Engineer: The target is the crossover junction endodeoxyribonuclease RusA: MTRIELPFPLPVSACFENVPKIGRRATARYREWTNEALWMIKAQKPQKFAGEVSISIGLVAPDKRARDLDNLFKGLLDVLVKAGVIKDDSQKYVRKLSAQWVAAGAPCTVLVTEYEEMAA

The starting design is a 63-residue minibinder: HLTKKERLERKFAKLVKDFFRRLKRIEKKAEKKGKEVSAKAVEEAFSDYVENLNSEVEAYESQ

Backbone model:
């Protein structure tokens, strides 16, 4: 098992922009968030997983603005793949993903374990 | 004399400590058995921690 603390993730709408004739690009905000997150992952020296994983995410809202949980996963999964903590974020590897709002603590907590099928 | 909010903050600090201790025990148990950490145990520990934190906020807001 590994536990990783990260900065609060950006929503998908803040991660990419459309540039005429070029297409979608990562925003400066997202590039900066990604760099900080990668540095934090490196400093925490997490266990790396080659196979199927289960991921649990806790998020502490930075303010009282309304937010949708499902919009916050893209950046988190991308940095886990980019840092080599997980192989890929597809169905083959991320078998379970859960997230919860947490009243206090780190802005974002990620728990990664090897995937365990439910016992009968 | 602590304020209502200060008492809540102390409850949060205790819950965080208890959560980290529970994770440490799960890791030590797996190490003793020469096995990987139980995903179910970690997920339960995290779910219990979140539920306890959120229950404390709910109780505070209902005063």

Where do they meet?

Analyst: The binder lays two helices and their connecting loop across the target's strands. Helix 1 reaches target Met1, Arg3 and Ala104, and the loop sits by target Glu114. Helix 2 runs from target Glu116, past Lys96 and over Gly58, to Val102 and Ala103. All structures and binding outcomes here are computational, predicted by a model and not measured in any assay.

Engineer: Binder Phe20, in helix 1, rests against target Arg3. What does Phe20→Asn do?

Analyst: The mutant is less likely to bind, by the model. It has no reliable pose, so I can only infer that asparagine fails to replace what the ring offers Arg3. The start remains the working design.

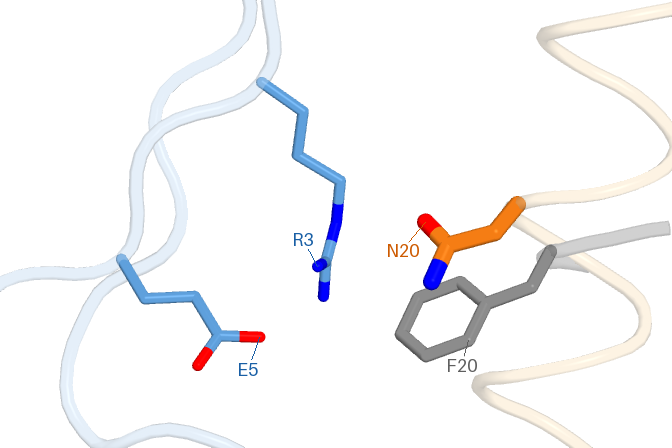
Binder Phe20→Asn near target Arg3 and Glu5, with the old side chain gray, the new one orange and target residues blue. In every panel, a dashed line is a polar contact in that particular model; the discussion ignores those that don't recur across predictions.

Engineer: In helix 2, Val42 touches target Met1 and Thr113. How about Val42→Ile?

Analyst: A weaker binder is expected, so valine stays. The placement is uncertain, but there may be little room here for even one more carbon.

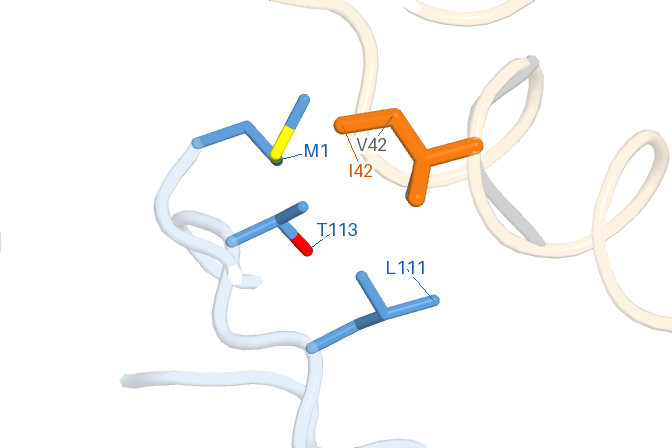
Val42→Ile overlaid on the working design's pose, with target Met1, Leu111 and Thr113.

Engineer: Further along that helix, Val50 lies against target Gln100 and Val102. And Val50→Phe?

Analyst: By the model, that makes binding less likely, and it is dropped. No dependable complex emerges. A ring could be too bulky where the helix lies across the target's strand.

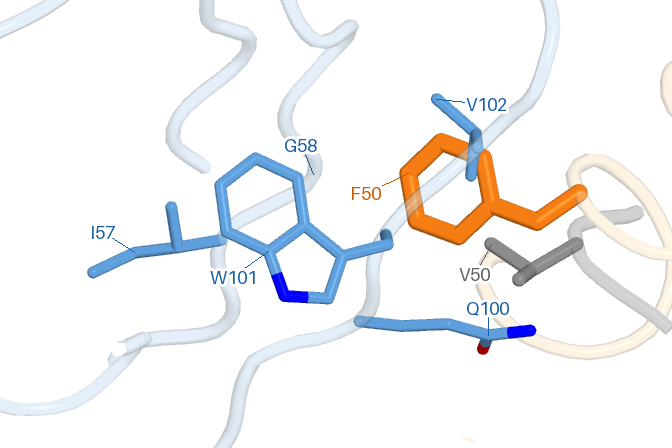
Val50→Phe among target Ile57, Gly58, Gln100, Trp101 and Val102.

Engineer: Back to Phe20 and its contact with target Arg3. What about Phe20→Thr?

Analyst: This mutant is expected to be a stronger binder, and it becomes the working design. Thr20 forms a hydrogen bond to Arg3 in place of the ring's packing. Asparagine is also polar and does not help, so the gain probably depends on threonine's shape and where it holds its hydroxyl.

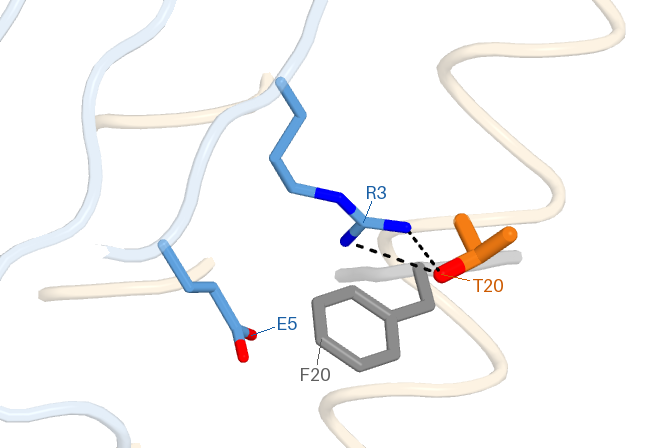
Phe20→Thr beside target Arg3 and Glu5.

Engineer: In that design, loop residue Ser38 hydrogen-bonds to target Glu116, and Leu53 in helix 2 touches target Ala103 and Ala104. What of Ser38→His with Leu53→Trp?

Analyst: The pair is much less likely to bind, by the model, and neither is kept. There is no trustworthy pose. Histidine might lose the hydrogen bond and tryptophan might crowd the target's loop, but the effects cannot be separated.

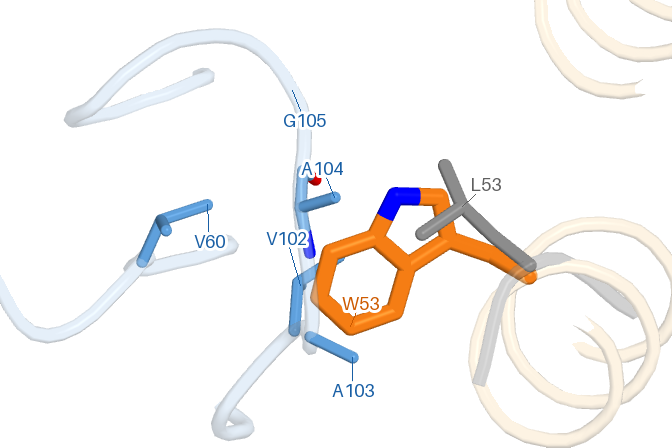
Leu53→Trp overlaid on the working design's pose, near target Val102, Ala103 and Ala104.

Engineer: Binder Asn54, in helix 2, touches target Ala103 and hydrogen-bonds to its backbone. How does Asn54→Lys fare?

Analyst: It is expected to be a far weaker binder, so asparagine stays. The model cannot place it with confidence. A short amide suits a nearby backbone group, and a long, flexible lysine plausibly overshoots it.

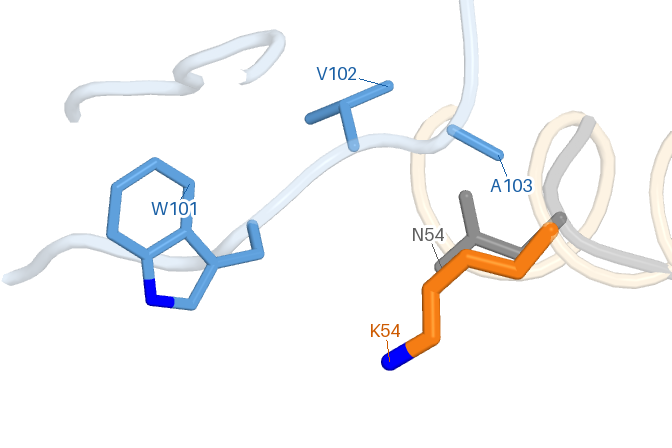
Asn54→Lys overlaid on the working design's pose, with target Trp101, Val102 and Ala103.

Engineer: Phe19 in helix 1 lies on target Arg3 and Leu111, while Lys40 in helix 2 makes a backbone hydrogen bond to target Glu116. What about Phe19→Asn plus Lys40→Gly?

Analyst: Binding becomes much less likely, by the model, and both are discarded. With no settled pose, either could be responsible. Asparagine gives up hydrophobic cover over Leu111, and glycine, though it can still make a backbone bond, may loosen the helix.

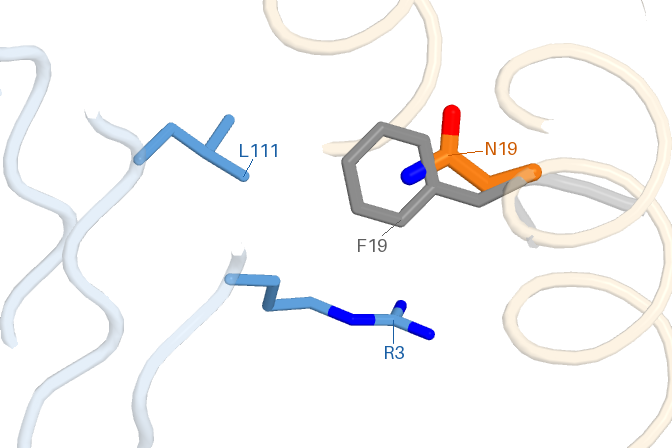
Phe19→Asn overlaid on the working design's pose, with target Arg3 and Leu111.

Engineer: Suppose Leu53, against target Ala103 and Ala104, changes alone: Leu53→Lys.

Analyst: The expectation is a much weaker binder, and the working design stands. Its contacts cannot be read reliably, but two alanine side chains offer a charge no partner, so tucking lysine there is probably costly.

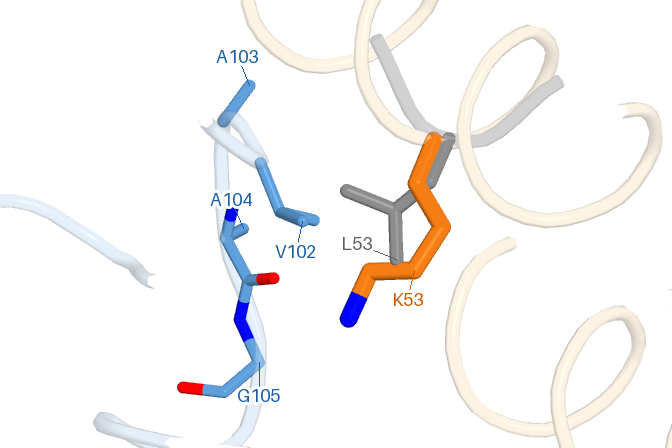
Leu53→Lys overlaid on the working design's pose, near target Val102, Ala103 and Ala104.

Engineer: Val50 still touches target Gln100 and Val102. What does Val50→Phe do with Thr20 present?

Analyst: This mutant is far less likely to bind than the working design, by the model, and is set aside. Again it finds no convincing pose. A loss in both backgrounds suggests a local problem in fitting the ring.

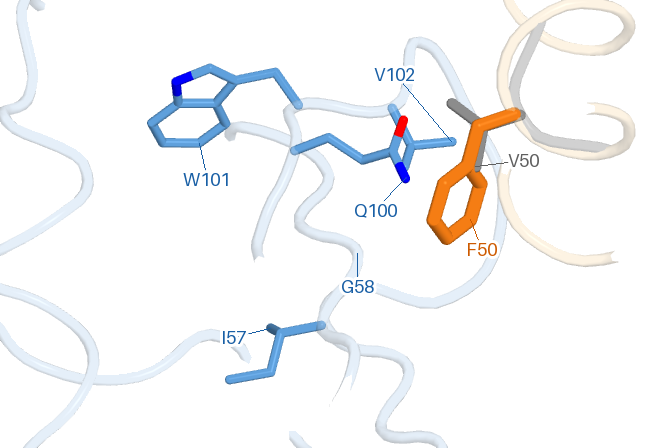
Val50→Phe overlaid on the working design's pose, near target Gly58, Gln100 and Val102.

Engineer: Glu27 in helix 1 leans on target Met1. What if Glu27→Asn accompanies Val50→Gln, at that same contact with target Gln100 and Val102?

Analyst: Together they are expected to give a much weaker binder, so neither carries forward. The arrangement is unresolved. Asparagine may fall short of Met1, and glutamine may suit valine's snug spot poorly, but neither edit is isolated.

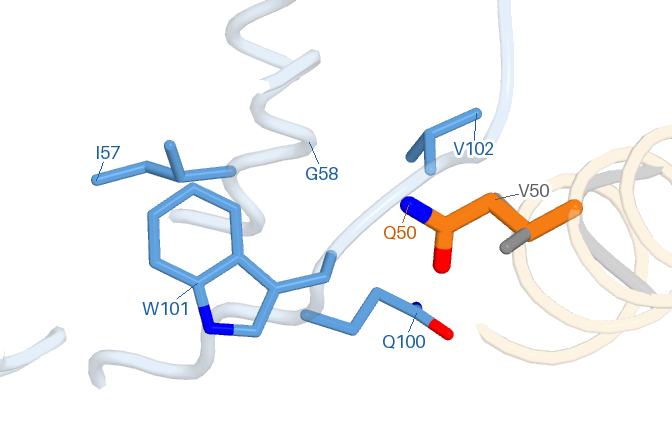
Val50→Gln overlaid on the working design's pose, near target Gly58, Gln100 and Val102.

Engineer: Leu23 in helix 1 also touches target Met1, and loop residue Glu36 rests against target Glu114, a like charge. What comes of Leu23→Gln with Glu36→Asp?

Analyst: By the model, that mutant is much less likely to bind, and it is not kept. No firm pose shows why. Glutamine may weaken a hydrophobic contact, while aspartate shortens the side chain and retains the negative charge. Either could contribute.

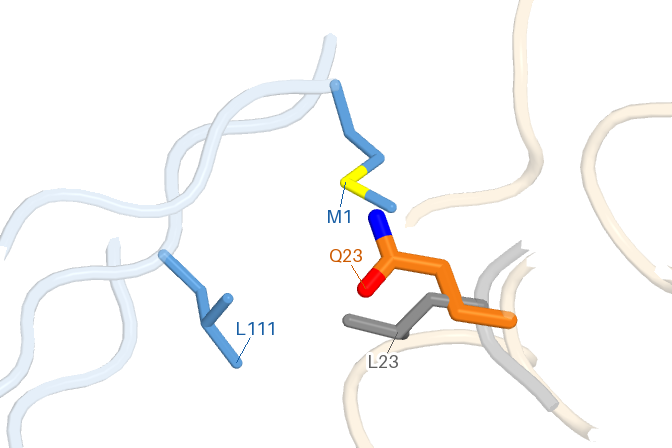
Leu23→Gln overlaid on the working design's pose, with target Met1 and Leu111.

Engineer: Returning to Leu53, on target Ala103 and Ala104, how does Leu53→Val do?

Analyst: It is expected to be a much stronger binder, so Val53 joins Thr20 in the working design. Valine keeps the contact with Ala104 and trades Ala103 for target Val102. A compact hydrophobic side chain seems to fit this junction of strand and loop better than a longer or charged one.

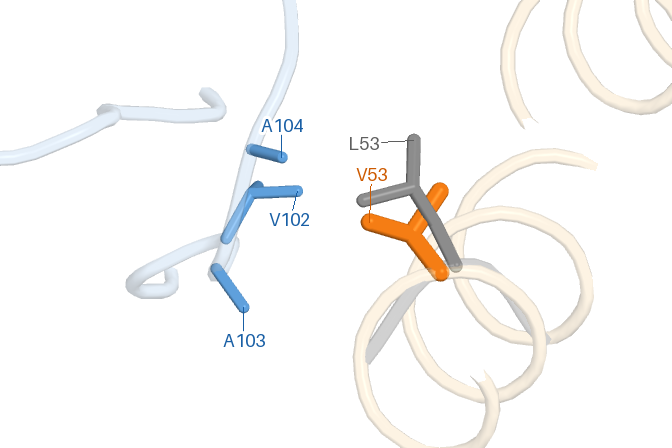
Leu53→Val beside target Val102, Ala103 and Ala104.

Engineer: Glu43 in helix 2 lies against target Lys96 and forms a salt bridge with it. And Glu43→Gln?

Analyst: The model makes binding far less likely, so glutamate stays. Gln43 hydrogen-bonds to target Ser56 and Ser98 instead of pairing with Lys96. Since the two side chains are nearly the same size, the charge probably matters more than those new bonds.

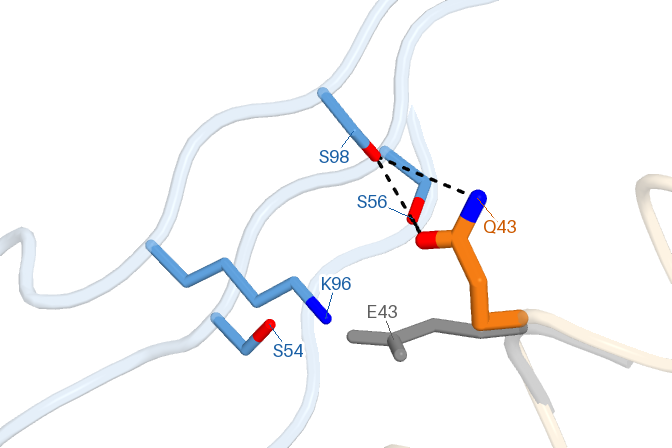
Glu43→Gln among target Ser54, Ser56, Lys96 and Ser98.

Engineer: Ser47 in helix 2 only grazes target Gln100, while Val50 sits on Gln100 and Val102. What about Ser47→Lys together with Val50→Phe?

Analyst: A far weaker binder is predicted, and both edits are dropped. There is no reliable complex to inspect. Phenylalanine is a reasonable suspect, given its showing alone, but lysine's share is unknown.

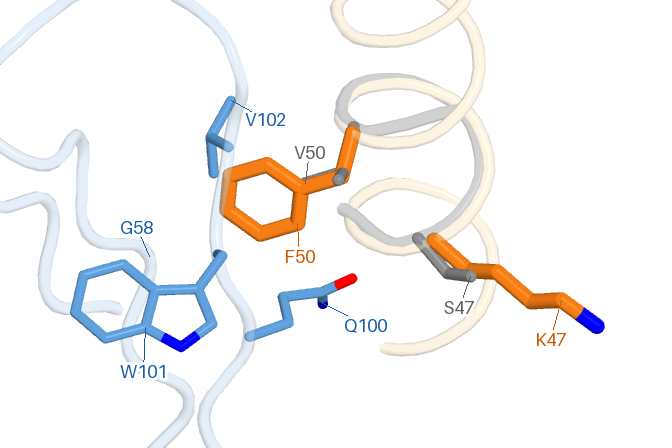
Val50→Phe and Ser47→Lys overlaid on the working design's pose, near target Gly58, Gln100 and Val102.

Engineer: Val16 in helix 1 has no lasting contact with the target, and Glu36 is still beside target Glu114. What do Val16→Asp and Glu36→Lys do together?

Analyst: The mutant is more likely to bind, by the model, and both edits enter the working design. Asp16 forms a salt bridge with target Arg3, though it also sits near the like charge of target Glu5. Lys36 keeps touching Glu114, now without two negative charges side by side. Target Thr113 gains contacts with binder Val37 and Ala39 and loses that with Val42. Better charge matching is a plausible reason, but neither edit can take the credit alone.

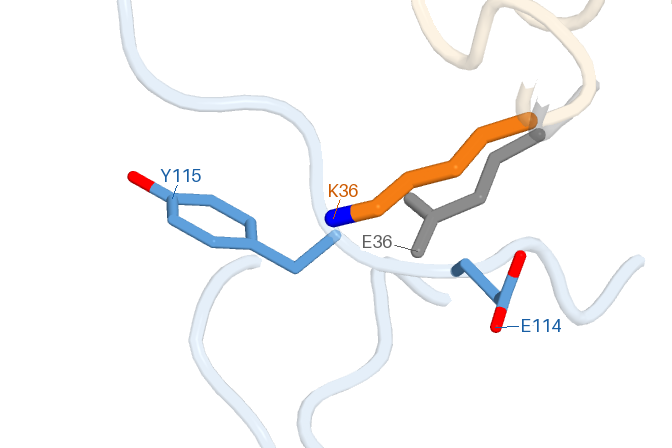
Glu36→Lys beside target Glu114 and Tyr115.

Engineer: Val53 nestles against target Val102 and Ala104. How about Val53→Asn?

Analyst: That is expected to be a weaker binder, so valine remains. Asn53 touches Val102 but no longer Ala104, and binder Phe46 loses its contact with target Gln100. Similar size is apparently not enough when the side chain is polar.

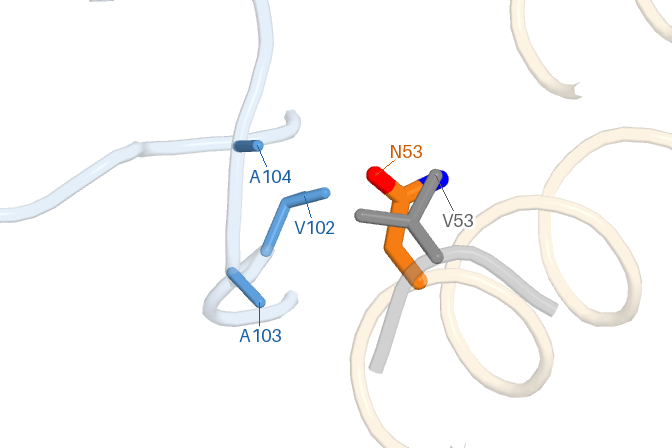
Val53→Asn beside target Val102, Ala103 and Ala104.

Engineer: Leu23 rests on target Met1. What happens with Leu23→Phe?

Analyst: Binding is much less likely, by the model, and leucine is retained. The ring reaches target Met1, Thr2 and Arg3, but binder Ala39 loses target Thr113, and binder Phe46 loses target Ser56. Extra bulk on helix 1 may gain local contacts at the cost of how helix 2 sits.

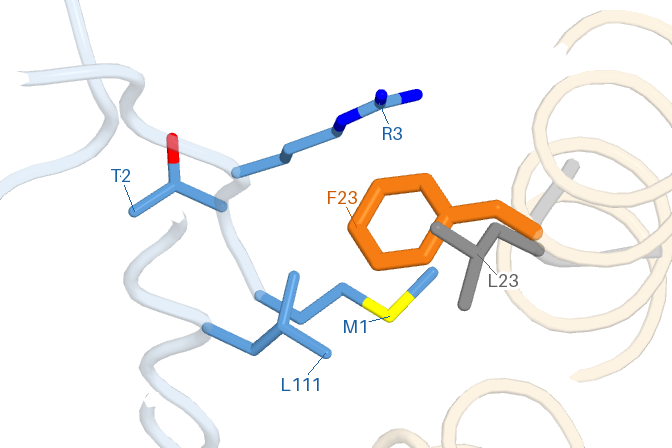
Leu23→Phe among target Met1, Thr2, Arg3 and Leu111.

Engineer: And Val53→Glu, where valine touches target Val102 and Ala104?

Analyst: The mutant is expected to be a far weaker binder, and the working design is unchanged. Glu53 touches Ala104 and hydrogen-bonds to the backbone of target Ala103 and Ala104. However, binder Asn54 loses its own bond to Ala103, Val50 parts from target Val102, and Phe19 from target Leu111. Accommodating the charged group probably shifts the binder away from contacts that are worth more.

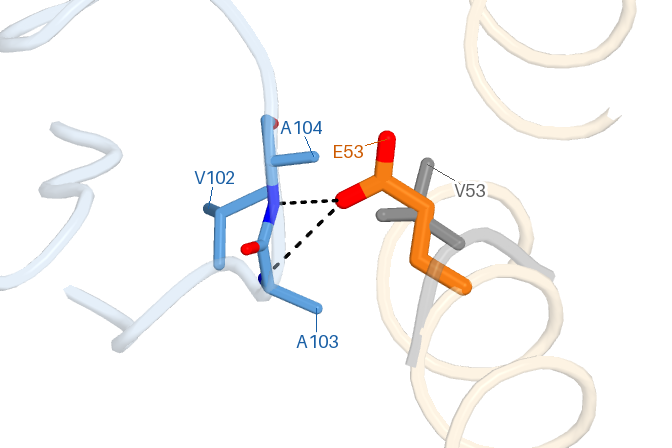
Val53→Glu beside target Val102, Ala103 and Ala104.

Engineer: Which design comes out best overall?

Analyst: The one carrying Val16→Asp, Phe20→Thr, Glu36→Lys and Leu53→Val. It is expected to be a much stronger binder than the start, and its interface is predicted with confidence. Its sequence is: HLTKKERLERKFAKLDKDFTRRLKRIEKKAEKKGKKVSAKAVEEAFSDYVENVNSEVEAYESQ

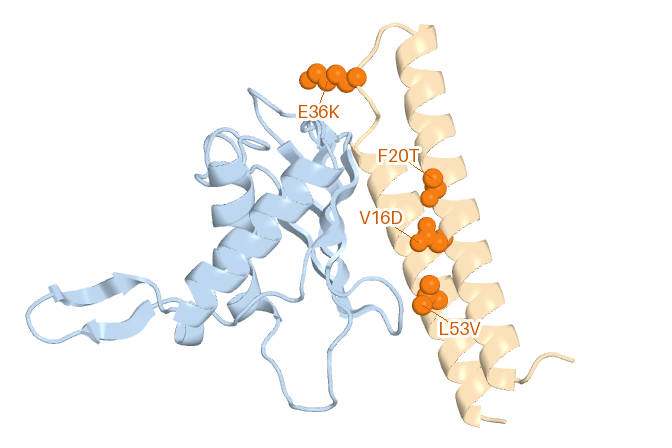
The whole final complex, with the target pale blue, the binder pale orange and side chains that differ from the start as orange spheres.

Engineer: So what does this target want from a binder?

Analyst: The predictions favor closely fitted hydrophobic contacts. On helix 2, that means compact valines at 42, 50 and 53, the latter two against target Val102. On helix 1, it means Leu23 on target Met1 and probably Phe19 on target Leu111, though Phe19 changes only in a pair. Binder Phe46 covers the strands around target Gly58, but no edit tests it.

Around these, the predictions favor well-placed polar partners: a negative charge at 43 for target Lys96, threonine at 20 for target Arg3, and asparagine at 54 for the backbone of target Ala103. Asp16 and Lys36, facing target Arg3 and Glu114, are favored as a pair.

They argue against added bulk at 23, 42 and 50, polar or charged side chains at 53, asparagine at 20, lysine at 54, and neutralizing Glu43. New contacts alone are a poor guide, since several mutants that make them lose established ones and are predicted to bind more weakly.